User: The target is the large ribosomal subunit protein bL21 from Chloroflexota, possibly a single domain of it, and the binder is a small helical protein. Nothing here was measured in a binding experiment: the structures and the effects discussed are both the output of a structure prediction model.

Target sequence: MNSFAIVQTGGKQYRVHEGDTIRVESIEGDEGDTVTLKSVKLVSLNGETSVGTPEVEGAEVQAEVVNKGKGKKIVVFKYKAKTRYRRKNGHRQNFTDLRITDISLGESPN
Starting binder, the first reference: SFEDYSEEEQAEVEAELDRAIALLVDAADLIAKKTPKGFKKAKRDLDKAEKIALKIEKYGSDAYPGLMQFIEKIRAIKKKAQ

Folding the sequences together gives this model.
């Protein structure tokens, strides 16, 4: 049976299965740490789907931090004349790579 | 068997499944807001999700394990939106 979850982090949603690696907005945790993703919007386990209102109570998605780093700078050109635009973000967006290790639903979702 | 369909057909089905899942999640959020406008939009989203899921069913039960339970879940949530 295909088990999966929809998790929300960094304002984005990800459909994940056990063994998947996803790149998310940086979260706390060092490489090798196990983290629990808190916002589970939907989980399907053994062909049974639970949908959050807005989050699925008792659902847990555990992941291992496998990498952390800094993404590419996003720089908006400024020499362009008057259609211009504001300079955005001279800073890098940090990321965390997570390997999904477990998708579970607690004993008694309400 | 779903694996016997072309790669293009398989990709289309997966994209449609992603759409149905996104519609279901959106509808659940709207119902949680408990506004008349939210319920109305949720009903439309759930109707679309159900139509997509039924279309996927035509590829056979192995296109998505648990597809029938997924459809039943959509229908159950539609009752909550009236």

Take Ala28→Ile, on helix 1 of the binder. How is this variant predicted to fare against the target compared with the reference?

Model: It is predicted to fare worse, so Ala28 stays. In the reference, Ala28 only grazes the target's Val51 and Gly52. Ile28 makes fuller contact, lying against target Val51 and Pro54, and elsewhere binder Val25 reaches target Ile6 while Pro65 reaches target Met1. These are all apparent gains, so the contacts don't explain the result. Perhaps the bulkier side chain is a poor fit where a small one sat.

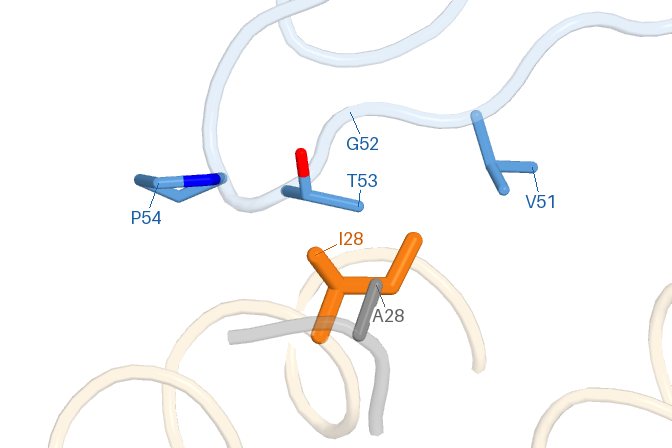
Ala28→Ile near target residues Val51, Gly52, Thr53 and Pro54, with the old side chain in gray, the new one in orange and the target's residues in blue. The close-ups each come from a single predicted structure, whose polar contacts are dashed; the description keeps to bonds found in a majority of the models.

User: Next is Lys73→Asp, on helix 3. Is it expected to strengthen or weaken the complex with the target?

Model: The prediction is that it weakens it, by a large margin, and Lys73 is kept. In the reference, Lys73 lays its long side chain against target Val51. With Asp73 the model gives no placement firm enough to read contacts from. A likely reason is that Asp is much shorter and carries the opposite charge, so it cannot replace what the lysine chain provides.

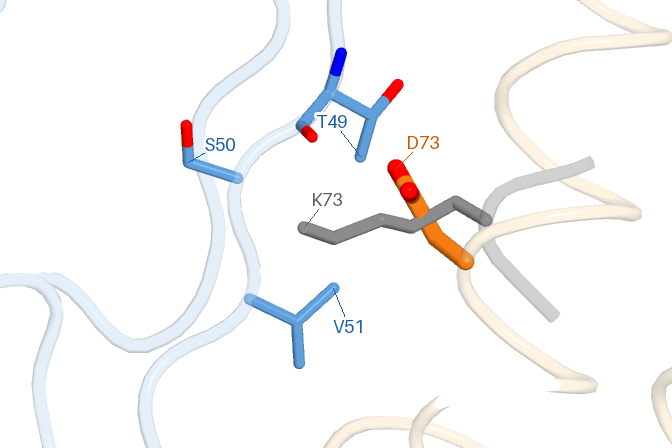
Lys73→Asp near target residues Thr49, Ser50 and Val51.

User: Now Val25→Asp, on helix 1. Is this variant predicted to bind the target less well than the reference?

Model: Yes, much less well by the prediction, and the reference is unchanged. Val25 sits against target Lys41 and Leu42 in the reference. Once Asp is there, the binder is no longer placed reliably on the target. The probable problem is polarity: a charged side chain is a poor partner for a nonpolar one such as Leu42.

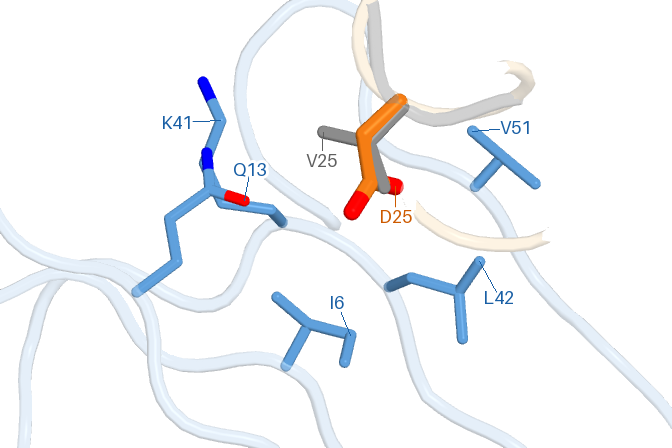
Val25→Asp, with the variant laid onto the earlier design's pose, near target residues Ile6, Gln13, Lys41, Leu42 and Val51.

User: The same position can take a milder change, Val25→Thr. Tag this variant with one of: better, worse, tie.

Model: Worse, as predicted, though not by as much as a large drop; Val25 remains. Thr25 still touches target Lys41 and Leu42, and it adds Ile6, so the contact list alone doesn't account for the loss. Thr is close to Val in size but has a hydroxyl group, which suggests that this spot disfavors even modest polarity.

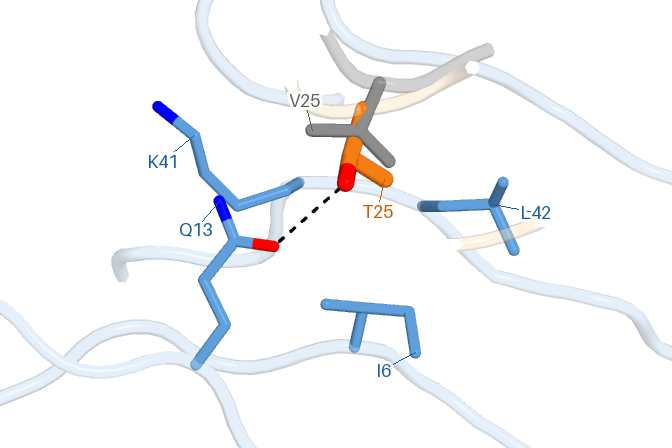
Val25→Thr near target residues Ile6, Gln13, Lys41 and Leu42.

User: Consider Ile77→Arg, near the end of helix 3. How is the variant predicted to fare against the reference?

Model: It is predicted to fare better, so Arg77 is carried forward into a new reference. Ile77 rests against target Val51. Arg77 keeps that contact and its side chain adds a hydrogen bond to the backbone of Val51. The inferred benefit is that a long, polar side chain can do both jobs, where isoleucine offers only nonpolar contact.

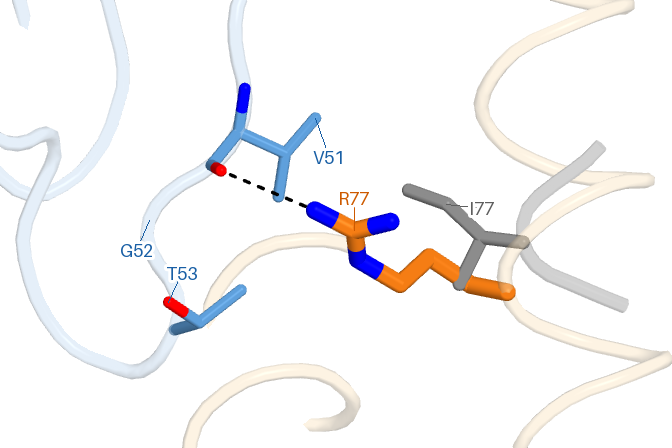
Ile77→Arg near target residues Val51, Gly52 and Thr53.

User: With Arg77 in place, try Ala28→Ile again. Does it strengthen or weaken the modelled complex?

Model: It weakens it, and the predicted loss is now large; Ala28 stays. Ile28 again lies against target Val51 and Pro54. This time contacts disappear elsewhere: binder Val25 no longer meets target Leu42, and binder Phe70 no longer meets target Thr49. One reading is that the added bulk gains locally at the expense of the rest of the interface.

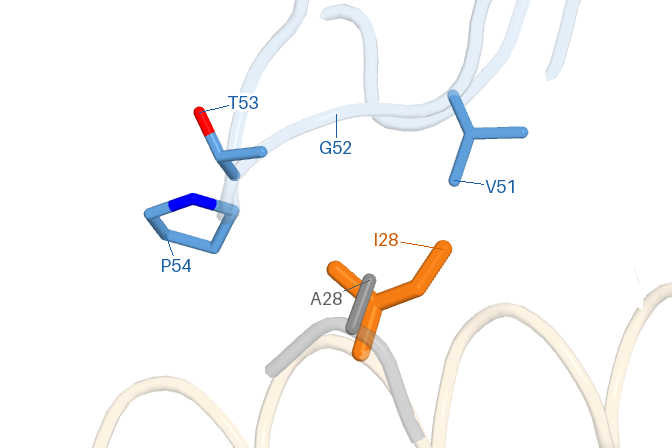
Ala28→Ile, on the reference carrying Arg77, near target residues Val51, Gly52, Thr53 and Pro54.

User: What about a longer, more flexible side chain there, Ala28→Met? Is the variant predicted to bind less well than the reference?

Model: Yes, less well by the prediction, and Ala28 is retained. Met28 settles against target Val51, a fuller contact than alanine's light touch, but binder Phe70 again loses target Thr49. As with isoleucine, the side chain is nonpolar but larger than alanine, so size is the likelier difficulty.

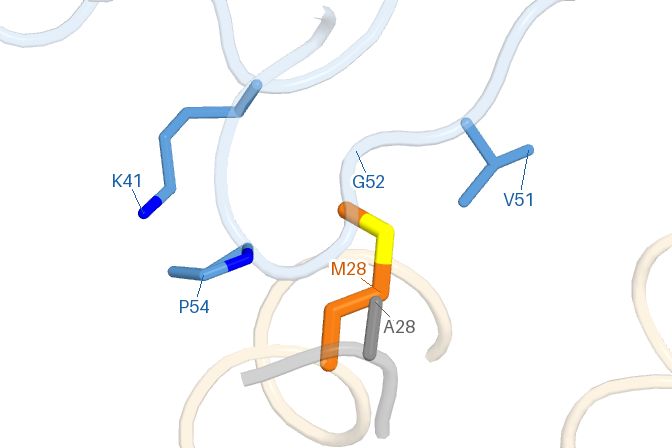
Ala28→Met near target residues Lys41, Val51, Gly52 and Pro54.

User: Gln69→Leu comes next, on helix 3. Tag it better, worse or tie.

Model: Worse, and by a wide predicted margin, so Gln69 stays. Gln69 touches target Glu48 and Thr49, and its side chain hydrogen-bonds to the backbone of Thr49. Leu69 keeps only the contact with Thr49. Binder Leu17, Val25 and Phe70 pick up target Arg15, Gln13 and Phe4 respectively, while Leu24 loses Val51 and Ala32 loses Pro54. The plainest inference is that leucine, similar in size but unable to hydrogen-bond through its side chain, leaves the target's backbone unsatisfied.

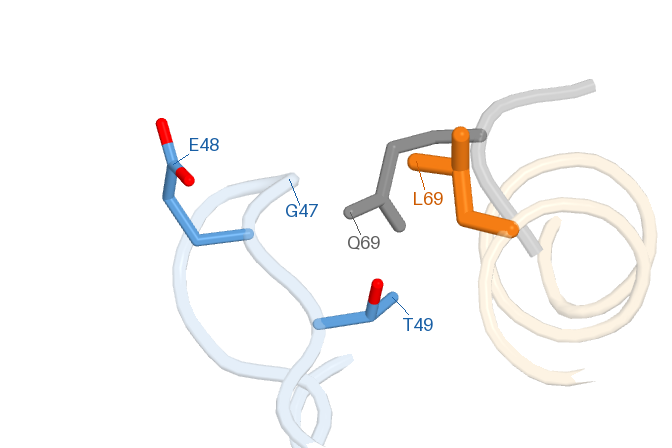
Gln69→Leu near target residues Gly47, Glu48 and Thr49.

User: Beside it is Phe70. How is the Phe70→Tyr variant predicted to fare compared with the reference?

Model: Much worse, according to the prediction, and Phe70 is kept. Phe70 sits against target Thr49 in the reference; with Tyr70 the model no longer settles on a dependable pose. Both side chains are aromatic, and the difference is a hydroxyl group, so the added polarity or the small increase in size may be what this site does not accept.

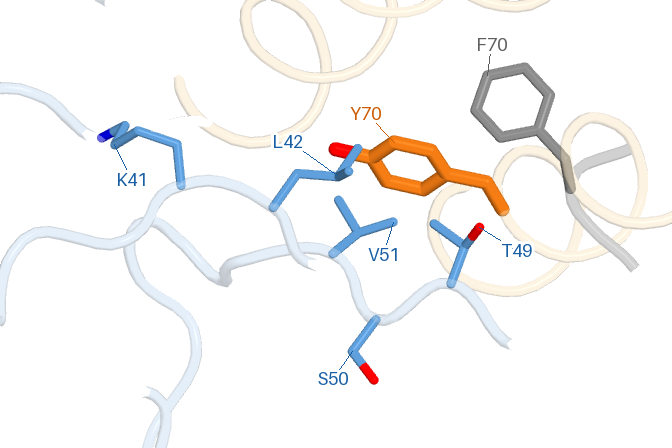
Phe70→Tyr, with the variant laid onto the earlier design's pose, near target residues Lys41, Leu42, Thr49, Ser50 and Val51.

User: Back on helix 1, take Ala22→Arg. Is it expected to strengthen or weaken the complex?

Model: It is expected to strengthen it, and Arg22 joins Arg77 in the new reference. Ala22 has no steady contact with the target. Arg22 comes only lightly against target Gln13 and Arg15. That is thin evidence for an improvement, particularly as Arg15 has the same positive charge, so the contacts leave this gain unexplained.

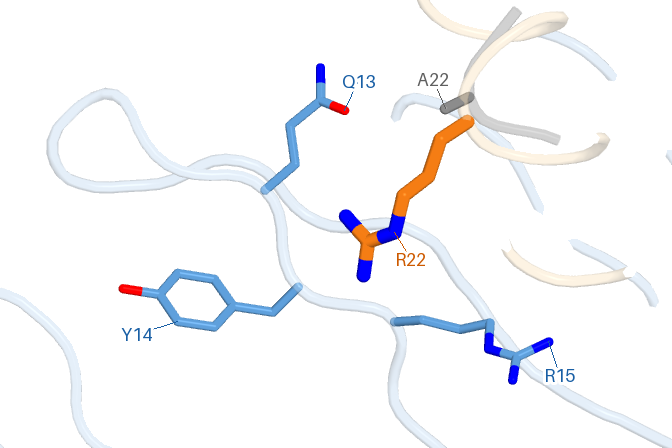
Ala22→Arg near target residues Gln13, Tyr14 and Arg15.

User: Then Asp26→Leu, also on helix 1. Is this variant predicted to bind the target less well than the reference?

Model: No, about as well by the prediction; with no gain, Asp26 is left in place. Asp26 makes only slight contact with target Gln13, and Leu26 makes none that lasts. Elsewhere, binder Leu24 meets target Leu42 and binder Lys73 meets target Thr49. A side chain with so little contact probably has little to lose.

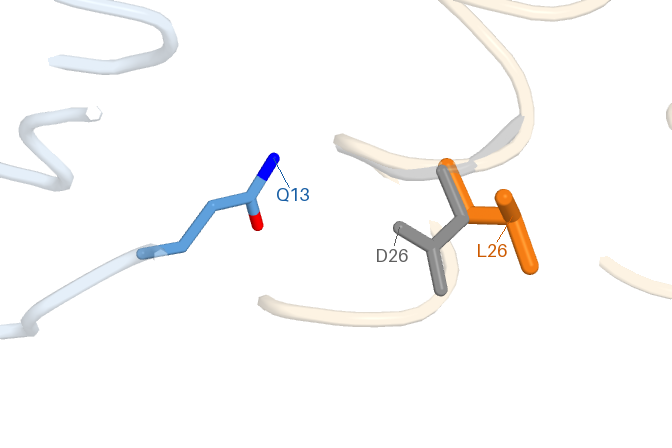
Asp26→Leu near target residue Gln13.

User: Asp18→Val removes another acidic residue from helix 1. Tag it better, worse or tie.

Model: Worse, with a large predicted drop, so Asp18 stays. In the reference, Asp18 forms a salt bridge with target Arg15. Val18 has no charge to offer that arginine, and the model finds no convincing placement for the variant. Loss of the charge pairing is the likely cause.

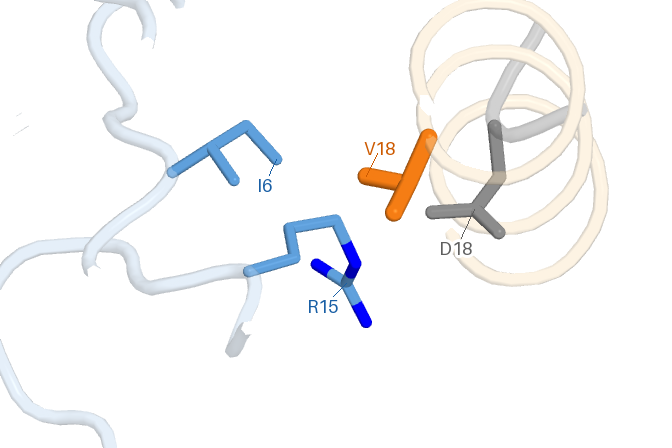
Asp18→Val near target residues Ile6 and Arg15.

User: Asp29 also forms a salt bridge, with target Lys41. How is Asp29→Gly predicted to fare against the reference?

Model: About equally, by the prediction, and Asp29 is kept. Gly29 has no side chain to reach the target, so the salt bridge with Lys41 is gone, along with any steady contact at this position. The inference is that this charge pair adds little here, unlike the one between binder Asp18 and target Arg15.

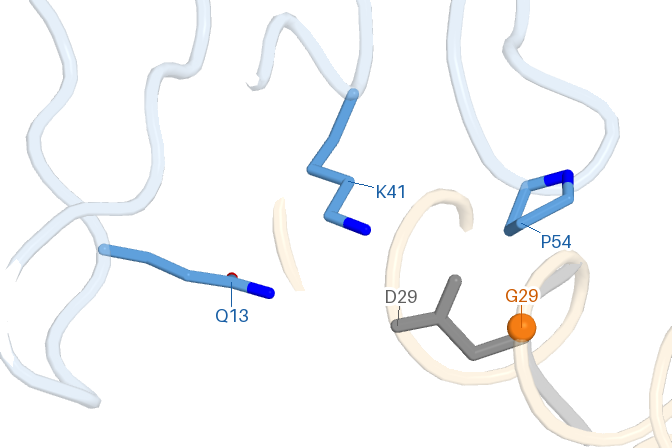
Asp29→Gly near target residues Gln13, Lys41 and Pro54.

User: Return to Val25, this time with Val25→Met. Does the modelled complex become stronger or weaker?

Model: Weaker, by a large predicted margin, and Val25 remains. By now Val25 touches target Ile6, Lys41 and Leu42. Met25 is nonpolar too, yet the model cannot place the variant with confidence. Since polarity is not the issue this time, methionine's longer side chain may be, which suggests that the site is selective for size as well.

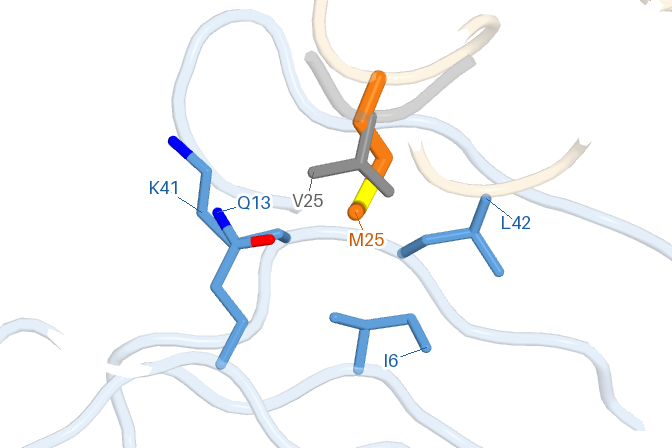
Val25→Met near target residues Ile6, Gln13, Lys41 and Leu42.

User: Gly66→Ile is near the start of helix 3. Is it predicted to bind the target less well than the reference?

Model: No, it is predicted to bind better, and Ile66 is carried forward with Arg22 and Arg77. Gly66 merely brushes target Gly47, whereas Ile66 lies against target Met1, Phe4 and Gly47. Binder Leu17 also gains Arg15, Val25 gains Gln13, and the side chain of Asp62 hydrogen-bonds to the backbone of Met1. In exchange, Ile21 loses Leu42, Leu24 loses Val51 and Val25 loses Ile6. The likely benefit is a nonpolar side chain meeting Met1 and Phe4 where glycine had none.

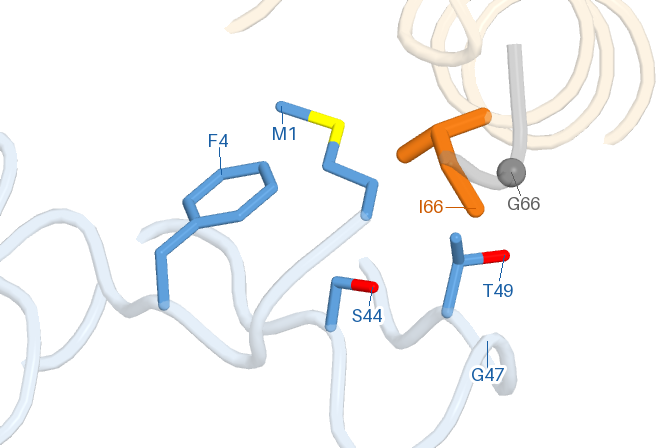
Gly66→Ile, with the old binder laid onto the new pose, near target residues Met1, Phe4, Ser44, Gly47 and Thr49.

User: Now change position 77 again, with Arg77→Thr. Tag the variant better, worse or tie.

Model: Tie, by the prediction, so Arg77 stays. Arg77 hydrogen-bonds through its side chain to the backbone of target Val51 and Gly52, and also lies against Val51 and Thr53. Thr77 keeps just a faint contact with Thr53. Losing so much at no predicted cost suggests that arginine's contacts are not essential in this reference, and that part of the earlier gain may have come from removing isoleucine.

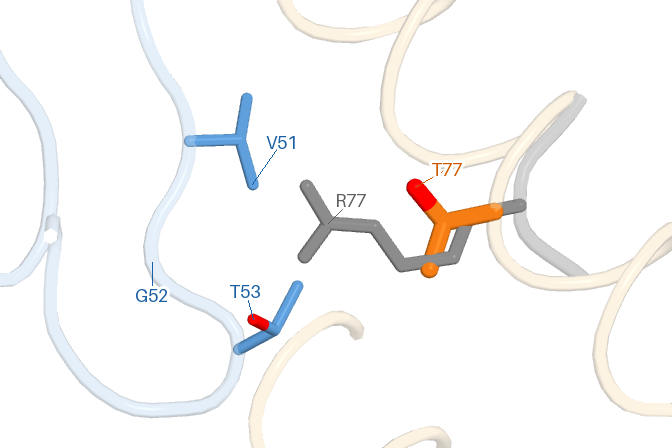
Arg77→Thr near target residues Val51, Gly52 and Thr53.

User: Which design is the overall best, and what does this target want from a binder?

Model: The best is the reference carrying Ala22→Arg, Gly66→Ile and Ile77→Arg, predicted to be far better than the start, with a confidently modelled interface.

Final binder: SFEDYSEEEQAEVEAELDRAIRLLVDAADLIAKKTPKGFKKAKRDLDKAEKIALKIEKYGSDAYPILMQFIEKIRARKKKAQ

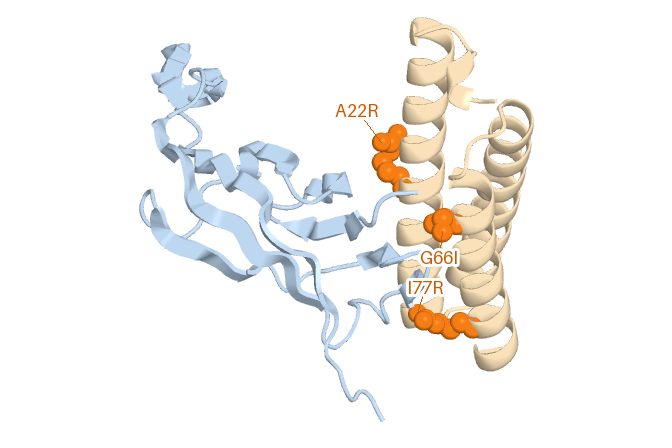
The whole final complex, with the target in pale blue, the binder in pale orange and the side chains that differ from the start as orange spheres.

On helix 1, the predictions favor a compact nonpolar residue at 25, where Asp, Thr and Met all do worse than Val, and an acid at 18 to pair with target Arg15. They favor keeping 28 small, since Ile and Met both lose ground. Arg at 22 helps for reasons that remain unclear, while 26 and 29 tolerate the changes tried.

On helix 3, they favor a nonpolar side chain at 66 for target Met1 and Phe4, a hydrogen-bonding Gln at 69 for the strand around Thr49, and Phe rather than Tyr at 70, against a largely nonpolar patch that includes Phe4, Leu42 and Val51. Lys suits 73, where Asp does badly. At 77, Arg is preferred to Ile, but Thr does equally well in the later reference, so the need there is loose.

What to avoid, on these predictions, is polarity or extra length at 25, bulk at 28, and the loss of hydrogen bonding at 69 or of negative charge at 18. A new contact is not proof of a better design: the larger side chains at 28 gain contacts and still fare worse.